How does a protein grip a surface where oily and charged side chains lie side by side? Covering the oily ones frees water, but covering a charge is costly unless the binder supplies a partner for it. That is the problem posed by this site on a bacterial RelE/StbE replicon stabilization toxin, and the binder here is a nanobody. Every structure and outcome below is a computed prediction, with nothing measured.

The target: MFDFQIAETKNFQKIKQSIDKNVYDKIVNIVYPQLRSNPYFGTNIKKLKGKFEGYYRYRVGNYRLFYLIEDEKVLIVVTDFRHRQNAYG

The starting nanobody: QVQLVESGGGLVRPGGSLRLSCAASGSSFIFLDLGWYRQAPGKQRELVARIMVLEITEYADSVKGRFTISRDNAKNAVYLQMNSLKPEDTAVYYCNAGHILDDRYEYWGQGTQVTVSS

Backbone model:
């Protein structure tokens, strides 16, 4: 099993400055290890369709973490973090 | 590397519409932020519209409400729908792409002419 590397876009780096500390700790300590192990499947993982075709999201409580997978580089690209009420709009 | 080819430019009367297309070839389109810039004779190149990952968009004030940028990740394409065209929209329009992780990688198309005239 390959361990994926995680990269955060500049957009995500900007967003994380406003993420609550407890939520960000969950992302780093719980979500990222799960994504490194298997970014394709999990209870909180969904592959998106429609205008977000090619993206994945991980459900973090009332929030959604959006990411892309570059399989050939074994790389997860974390792009955005949104509240569920406006995540797809 | 990434190659960008624009199409859809032409001559149109004021108030008319055009749709620009930019086809991308090469690797990893979904990892690109994409945009349209324009340059009129004697002026600096200026941003018209950008479309980033997850459909985050940005528009120049001069085109808001008239132009719409979109992307199709399945077709490796970005589009600019231009409505209510004005003579001041006359310019060469360039497709631009930048990598979402490393801004040292930037690509430009050759441009397509848009002329808005009576």
């Amino acid at each position: 099993m390959f361990d994926f590397q995680i990269a955060e876009t500049k957009n995500f780096q900007k967003i994380k400055q406003s993420i609550d500390k407890n939520v960000y700790d969950k992302i780093v300590n719980i979500v990222y290890p799960q994504l490194r192990s298997n970014p394709y499947f999990g209870t909180n993982i969904k592959k998106l369709k429609g205008k977000f075709e090619g993206y994945y999201r991980y459900r973090v409580g009332n929030y959604r973490l959006f990411y892309l997978i570059e399989d050939e580089k074994v790389l997860i690209v974390v792009t955005d973090f949104r509240h569920r009420q406006n995540a797809y709009g | 590397q990434v190659q960008l080819v624009e199409s859809g430019g032409g001559l149109v009367r004021p108030g008319g519409s055009l749709r620009l297309s930019c086809a991308a070839s090469g690797s990893s389109f979904i990892f690109l932020d994409l945009g349209w810039y324009r340059q009129a004779p004697g002026k600096q190149r200026e941003l018209v519209a950008r479309i980033m990952v997850l459909e985050i968009t940005e528009y120049a004030d001069s085109v808001k409400g008239r132009f719409t940028i979109s992307r199709d990740n399945a077709k490796n394409a970005v589009y600019l729908q231009m409505n209510s065209l004005k003579p001041e929209d006359t310019a060469v329009y360039y497709c631009n792409a930048g990598h979402i992780l490393d801004d040292r990688y930037e690509y430009w198309g050759q441009g397509t002419q848009v002329t808005v005239s009576s």

Residues are numbered sequentially along each chain, not by an antibody scheme. Each variant makes a single change to the running best, at first the starting design, and is compared with it.

What does S28T do in CDR1, the first binding loop? The variant scores about level with the start, which stays the running best. Ser28 only grazes the target's Glu70, and threonine finds no lasting contact.

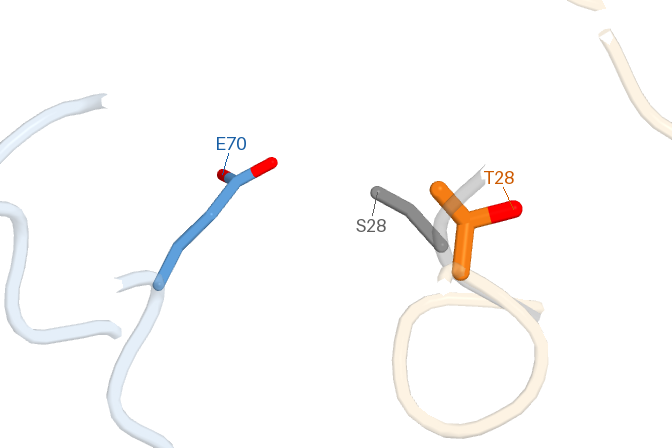
S28T beside the target's Glu70, with the old side chain in gray, the new one in orange and target residues in blue. Only one of the repeated predictions is pictured each time, with dashes for its possible hydrogen bonds; the text goes by what most predictions agree on, which may be fewer bonds.

How does L54I fare in CDR2? Predicted affinity is lower. Leu54 nestles against the target's Phe52, Tyr55, Phe66, Asp80 and Arg82, while its backbone hydrogen-bonds to Tyr55 and Arg82. With isoleucine, the model finds no reliable binding arrangement. The two side chains are isomers, so shape is the likely cause: isoleucine branches right next to the backbone.

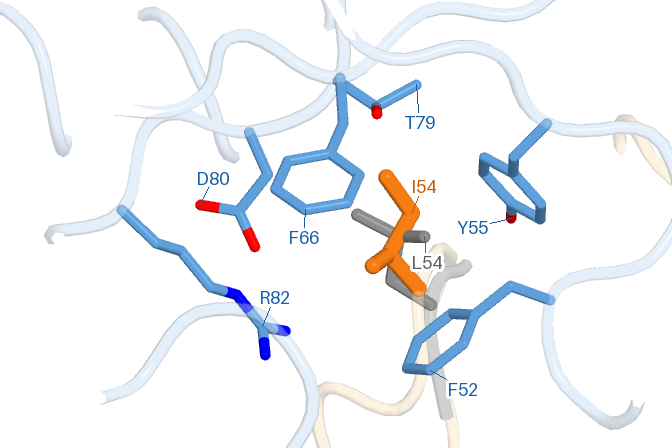
L54I among the target's Phe52, Tyr55, Phe66, Asp80 and Arg82.

What about M52G, in the same loop? It is a predicted loss. Met52 has no persistent contact with the target, yet the glycine variant cannot be placed with confidence. Contacts do not explain this, though methionine may help support the loop.

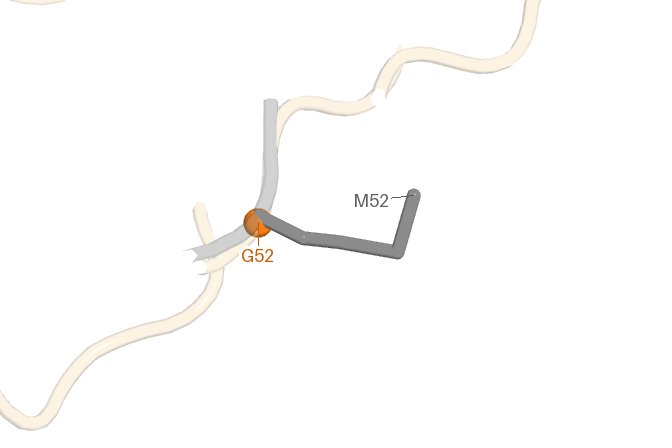
M52G, with no target residue near enough to draw.

What happens with I100R in CDR3? It scores below the running best. Ile100 rests on the target's Thr9 and Val77, and with arginine the docking becomes uncertain. A long, charged side chain probably suits this small, largely nonpolar patch poorly.

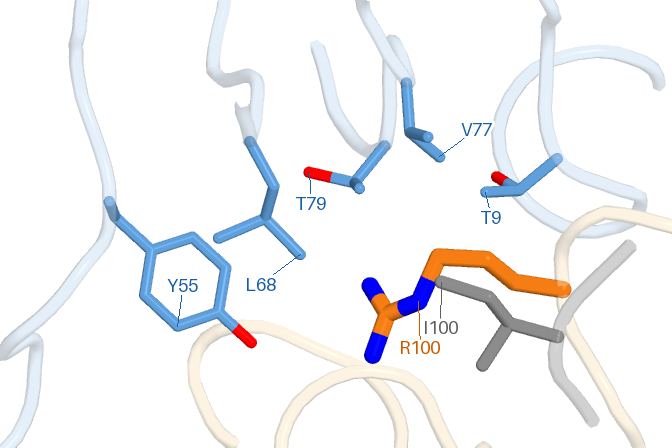
I100R near the target's Thr9, Leu68 and Val77.

What does an extra carbon do in CDR2, with V53I? The variant is predicted to bind worse. Val53 lies against the target's Tyr55 and Thr79, while the isoleucine version has no dependable placement. Space may be tight here.

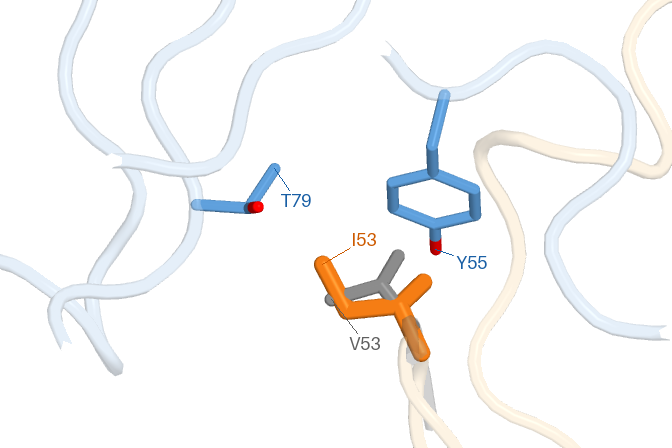
V53I beside the target's Tyr55 and Thr79.

And S28G, back in CDR1? The prediction is essentially unchanged, so serine stays. Its faint touch on the target's Glu70 disappears, as it does with threonine, suggesting that this contact contributes little.

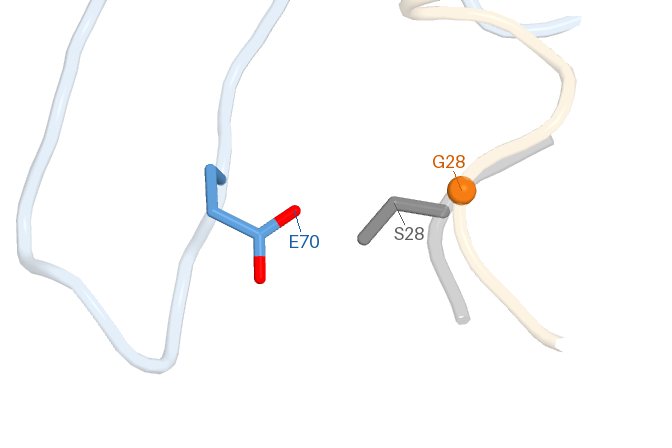
S28G near the target's Glu70.

How does CDR3 respond to L101N? The change is predicted to diminish binding. Leu101 covers the target's Ala7, Thr9 and Val77, and with asparagine the model settles on no convincing complex. Asparagine is similar in size but polar, and these side chains offer its amide little in exchange for lost water.

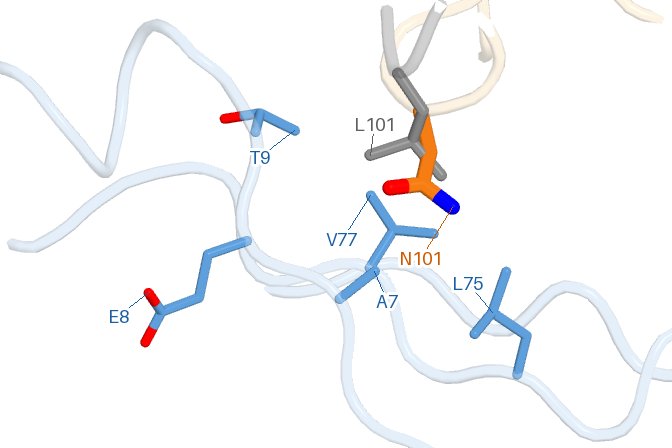
L101N by the target's Ala7, Thr9 and Val77.

What comes of L54M in CDR2? It is a predicted gain, and this variant becomes the running best. Met54 keeps leucine's contacts with the target's Phe52, Tyr55, Phe66, Asp80 and Arg82, along with the backbone hydrogen bonds. The partners alone therefore cannot explain the difference. Plausibly, an unbranched, flexible chain settles among the aromatic rings more easily than leucine or isoleucine.

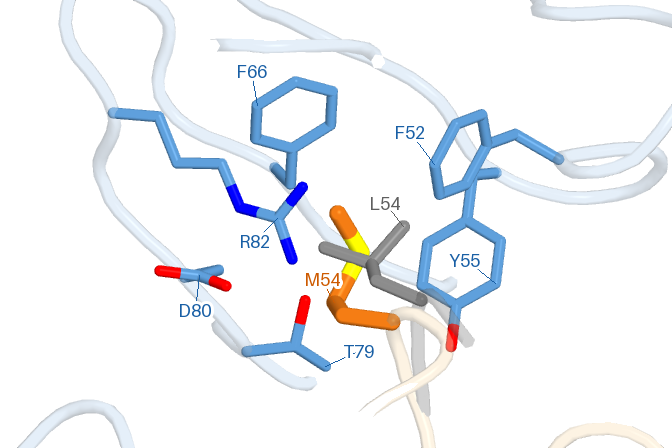
L54M among the target's Phe52, Tyr55, Phe66, Asp80 and Arg82.

With Met54 in place, what does F31N do in CDR1? Predicted affinity is lower. Phe31 spreads over the target's Leu68, Ile69, Glu70 and Val77, whereas the asparagine variant has no well-defined position on the target. A small amide is probably a poor cover for this mostly oily stretch of strands.

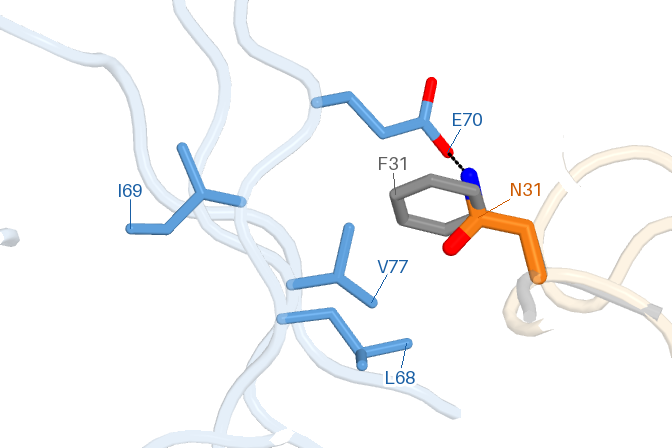
F31N facing the target's Leu68, Ile69, Glu70 and Val77.

How does F31I compare? It also scores below the running best, with no trustworthy model of the complex. Isoleucine is hydrophobic, so oiliness alone seems insufficient. The reach and flat face of the ring may matter for covering the target's Leu68 and its neighbors.

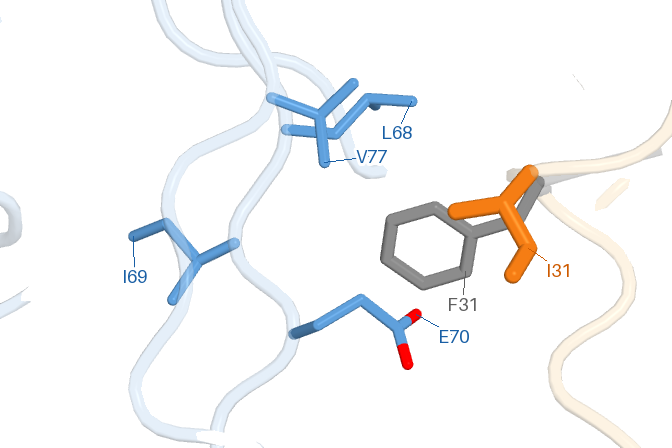
F31I facing the target's Leu68, Ile69, Glu70 and Val77.

What about I30Y, one position earlier? This variant is predicted to bind worse. Ile30 tucks against the target's Gly54, Tyr55 and Leu68, but tyrosine leaves the placement in doubt. Packing against a glycine brings a side chain close to the target's backbone, where a large ring may not fit.

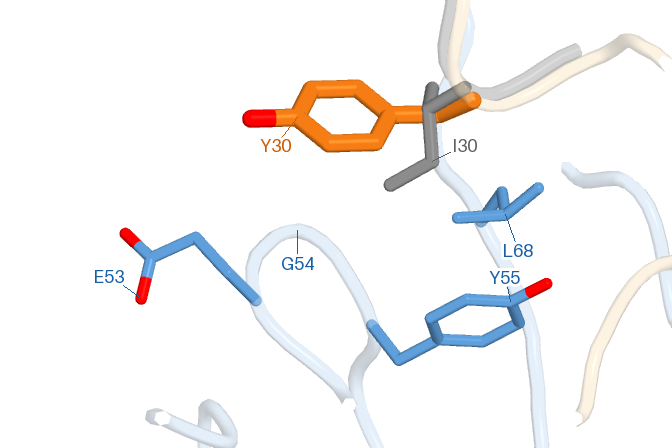
I30Y near the target's Gly54, Tyr55 and Leu68.

What does adding a hydroxyl do, with F31Y? The result is a predicted loss. Phenylalanine's packing on the target's Leu68, Ile69, Glu70 and Val77 gives way to an uncertain docking. Since the ring is retained, the hydroxyl presumably either crowds the site or is buried without a partner.

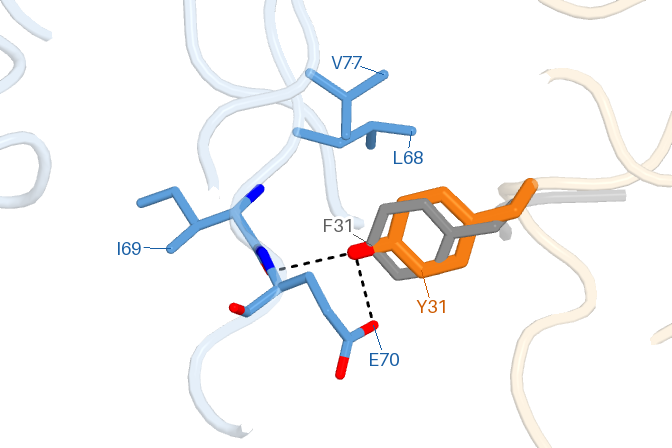
F31Y facing the target's Leu68, Ile69, Glu70 and Val77.

How does V53G fare in CDR2? It scores far above the running best and takes its place. In the Met54 design, Val53 only brushes the target's Tyr55, whereas Gly53 hydrogen-bonds to it through the backbone.

The neighbors shift too. The binder's Met54 trades its backbone hydrogen bond to the target's Arg82 for one to Asp80, its Glu55 forms a salt bridge with Arg82, and its Ile56 reaches the target's Ile15. In CDR1, Ile30 loses touch with the target's Tyr55, and Phe31 with Val77. Glycine's small size and backbone freedom probably let CDR2 seat more closely, which also fits the result for bulkier isoleucine.

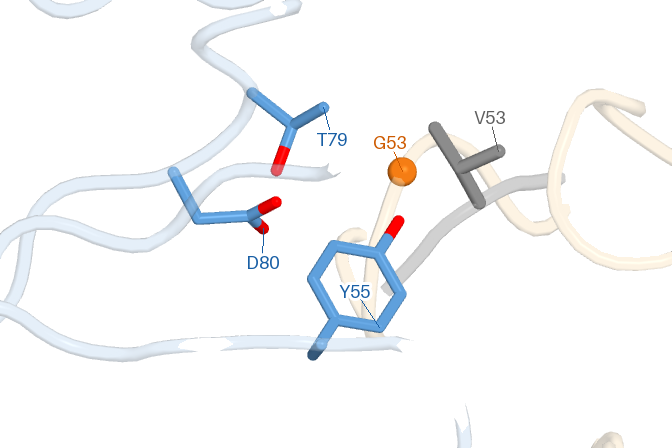
V53G beside the target's Tyr55, Thr79 and Asp80.

With Gly53 carried forward, what does F31S do? Predicted affinity is far lower. Ser31 touches and hydrogen-bonds to the target's Glu70 but gives up the ring's packing on Leu68 and Ile69. Elsewhere, new contacts include a hydrogen bond from the binder's His99 to Glu70 and a salt bridge from its Glu55 to the target's Lys51. However, Met54 loses its bond to the target's Asp80, and Ile56 leaves Ile15 and Asp80. The new polar links apparently cannot repay these losses.

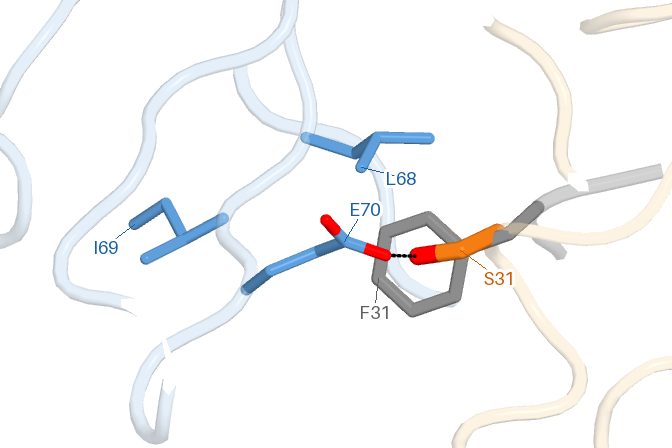
F31S facing the target's Leu68, Ile69 and Glu70.

And F31D, at the same position? It is a large predicted loss, and no credible complex emerges. Aspartate removes the ring that covers the target's Leu68 and Ile69 and would bring a negative charge near Glu70, likely adding repulsion to lost packing.

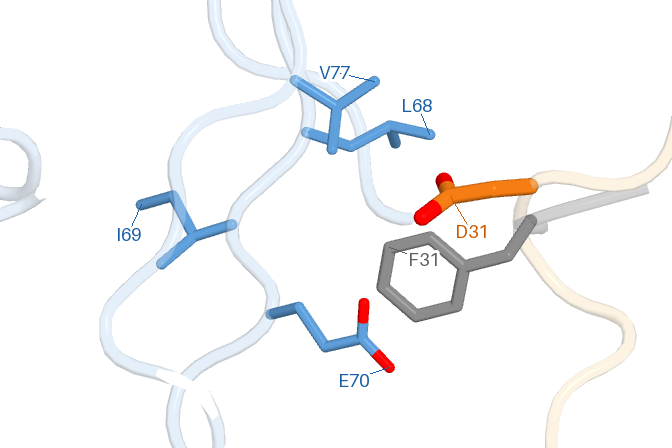
F31D, laid onto the earlier design's pose, by the target's Leu68, Ile69, Glu70 and Val77.

What follows from I100V in CDR3? The variant scores about the same, and Ile100 stays. Valine keeps the contact with the target's Thr9. The binder's Phe31 regains the target's Val77, while its Ile56 slips off Ile15 and Asp80. Either branched, nonpolar side chain seems adequate here.

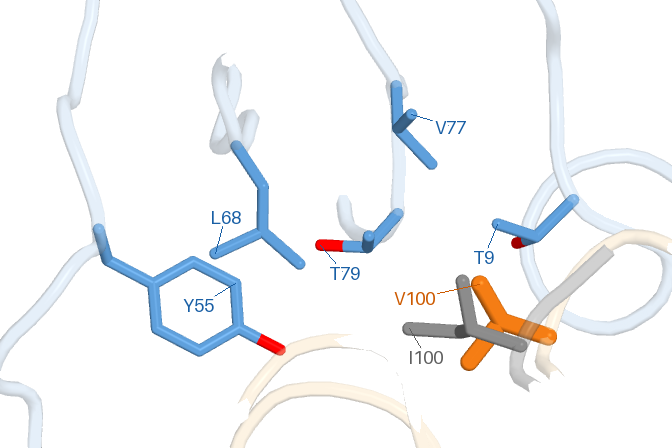
I100V near the target's Thr9, Leu68 and Val77.

What about L101D, next door? It is predicted to diminish binding sharply. Leucine's contacts with the target's Ala7, Thr9 and Val77 vanish, and aspartate holds on to nothing in their place. The binder's His99 gains a hydrogen bond to the target's Glu70, while its Ile56 loses Ile15. Together with the asparagine variant, this suggests a patch that needs nonpolar cover.

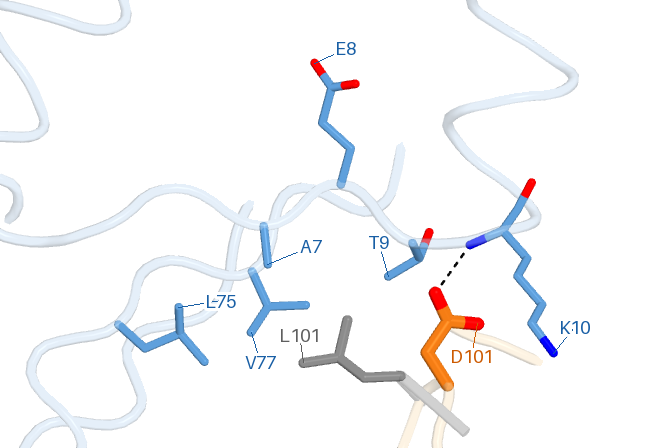
L101D by the target's Ala7, Thr9, Lys10 and Val77.

How does E55L play out in CDR2? It is predicted to boost binding and becomes the running best. The binder's Glu55 lies against the target's Phe52 and Arg82, forming a salt bridge with the arginine. Leu55 gives up that bridge but still touches both residues, reaches the target's Tyr88 and adds a backbone hydrogen bond to Asp80. Salt bridges near water are often worth little, and leucine probably suits the aromatic rings and arginine's hydrocarbon stem better.

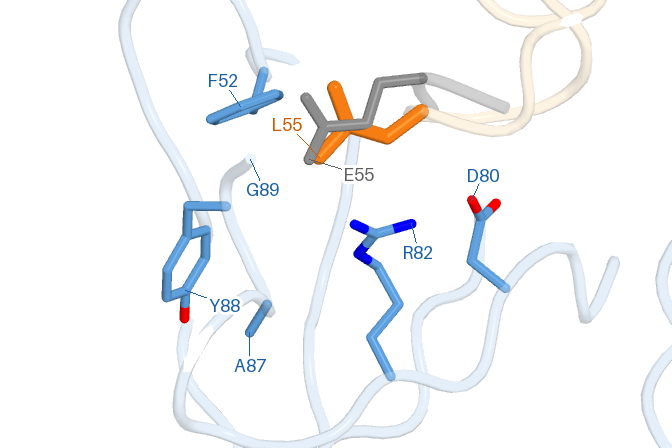
E55L among the target's Phe52, Asp80, Arg82 and Tyr88.

What does I56H do on that background? Predicted affinity is about the same, so Ile56 remains. Isoleucine touches the target's Asn11, Ile15 and Asp80, while histidine keeps only Asn11. The backbone hydrogen bonds from the binder's Gly53 to the target's Tyr55 and from Leu55 to Asp80 also disappear. The contacts do not explain why the outcome holds steady.

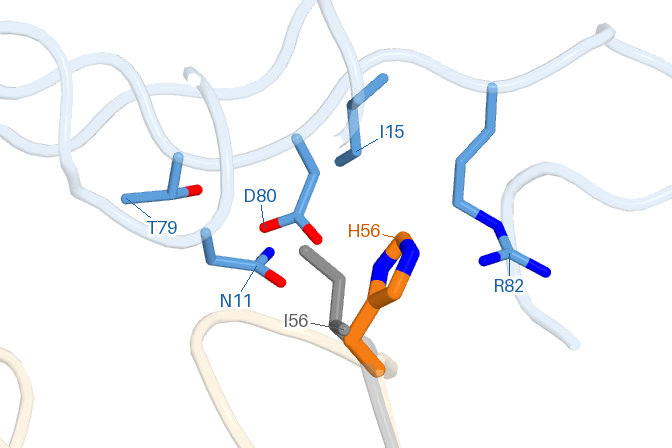
I56H near the target's Asn11, Ile15 and Asp80.

The best design overall carries V53G, L54M and E55L. It scores far above the start, and its interface is modelled with confidence.

Its sequence: QVQLVESGGGLVRPGGSLRLSCAASGSSFIFLDLGWYRQAPGKQRELVARIMGMLITEYADSVKGRFTISRDNAKNAVYLQMNSLKPEDTAVYYCNAGHILDDRYEYWGQGTQVTVSS

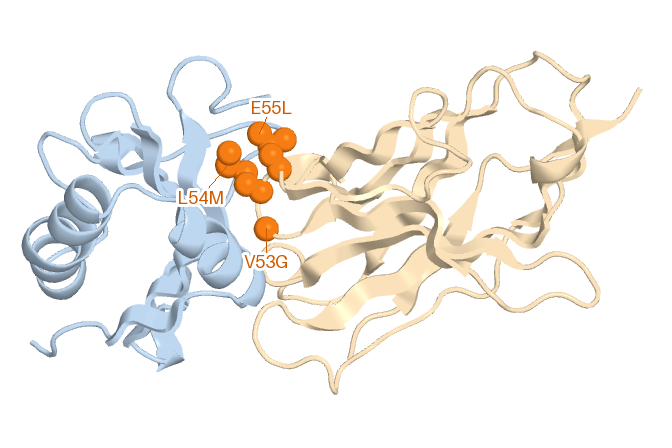
The final complex, with the target in pale blue, the binder in pale orange and the side chains that differ from the start as orange spheres.

For this target, the predictions favor well-fitted nonpolar side chains combined with backbone hydrogen bonds. In CDR2, that means glycine at 53, methionine at 54 against the target's Phe52, Tyr55 and Phe66, and leucine at 55 against Phe52, Arg82 and Tyr88. The backbone of this stretch bonds to the target's Tyr55 and Asp80. Met52, which touches the target's Asn11 in the final model, is favored over glycine.

In CDR1, the predictions favor Ile30 against the target's Gly54 and Leu68, and Phe31 over Leu68, Ile69 and Glu70, where every replacement tried scores lower. In CDR3, they favor isoleucine or valine at 100 and leucine at 101, covering the patch around the target's Thr9. The binder's Asp103 pairs with the target's Lys10, and framework residues 72 to 74 meet the target's loop around Lys51, though no variant tests these contacts. Positions 28 and 56 tolerate the changes tried.

The predictions argue against polar or charged side chains at 31 and 101, arginine at 100, tyrosine at 30, and branching next to the backbone at 53 and 54.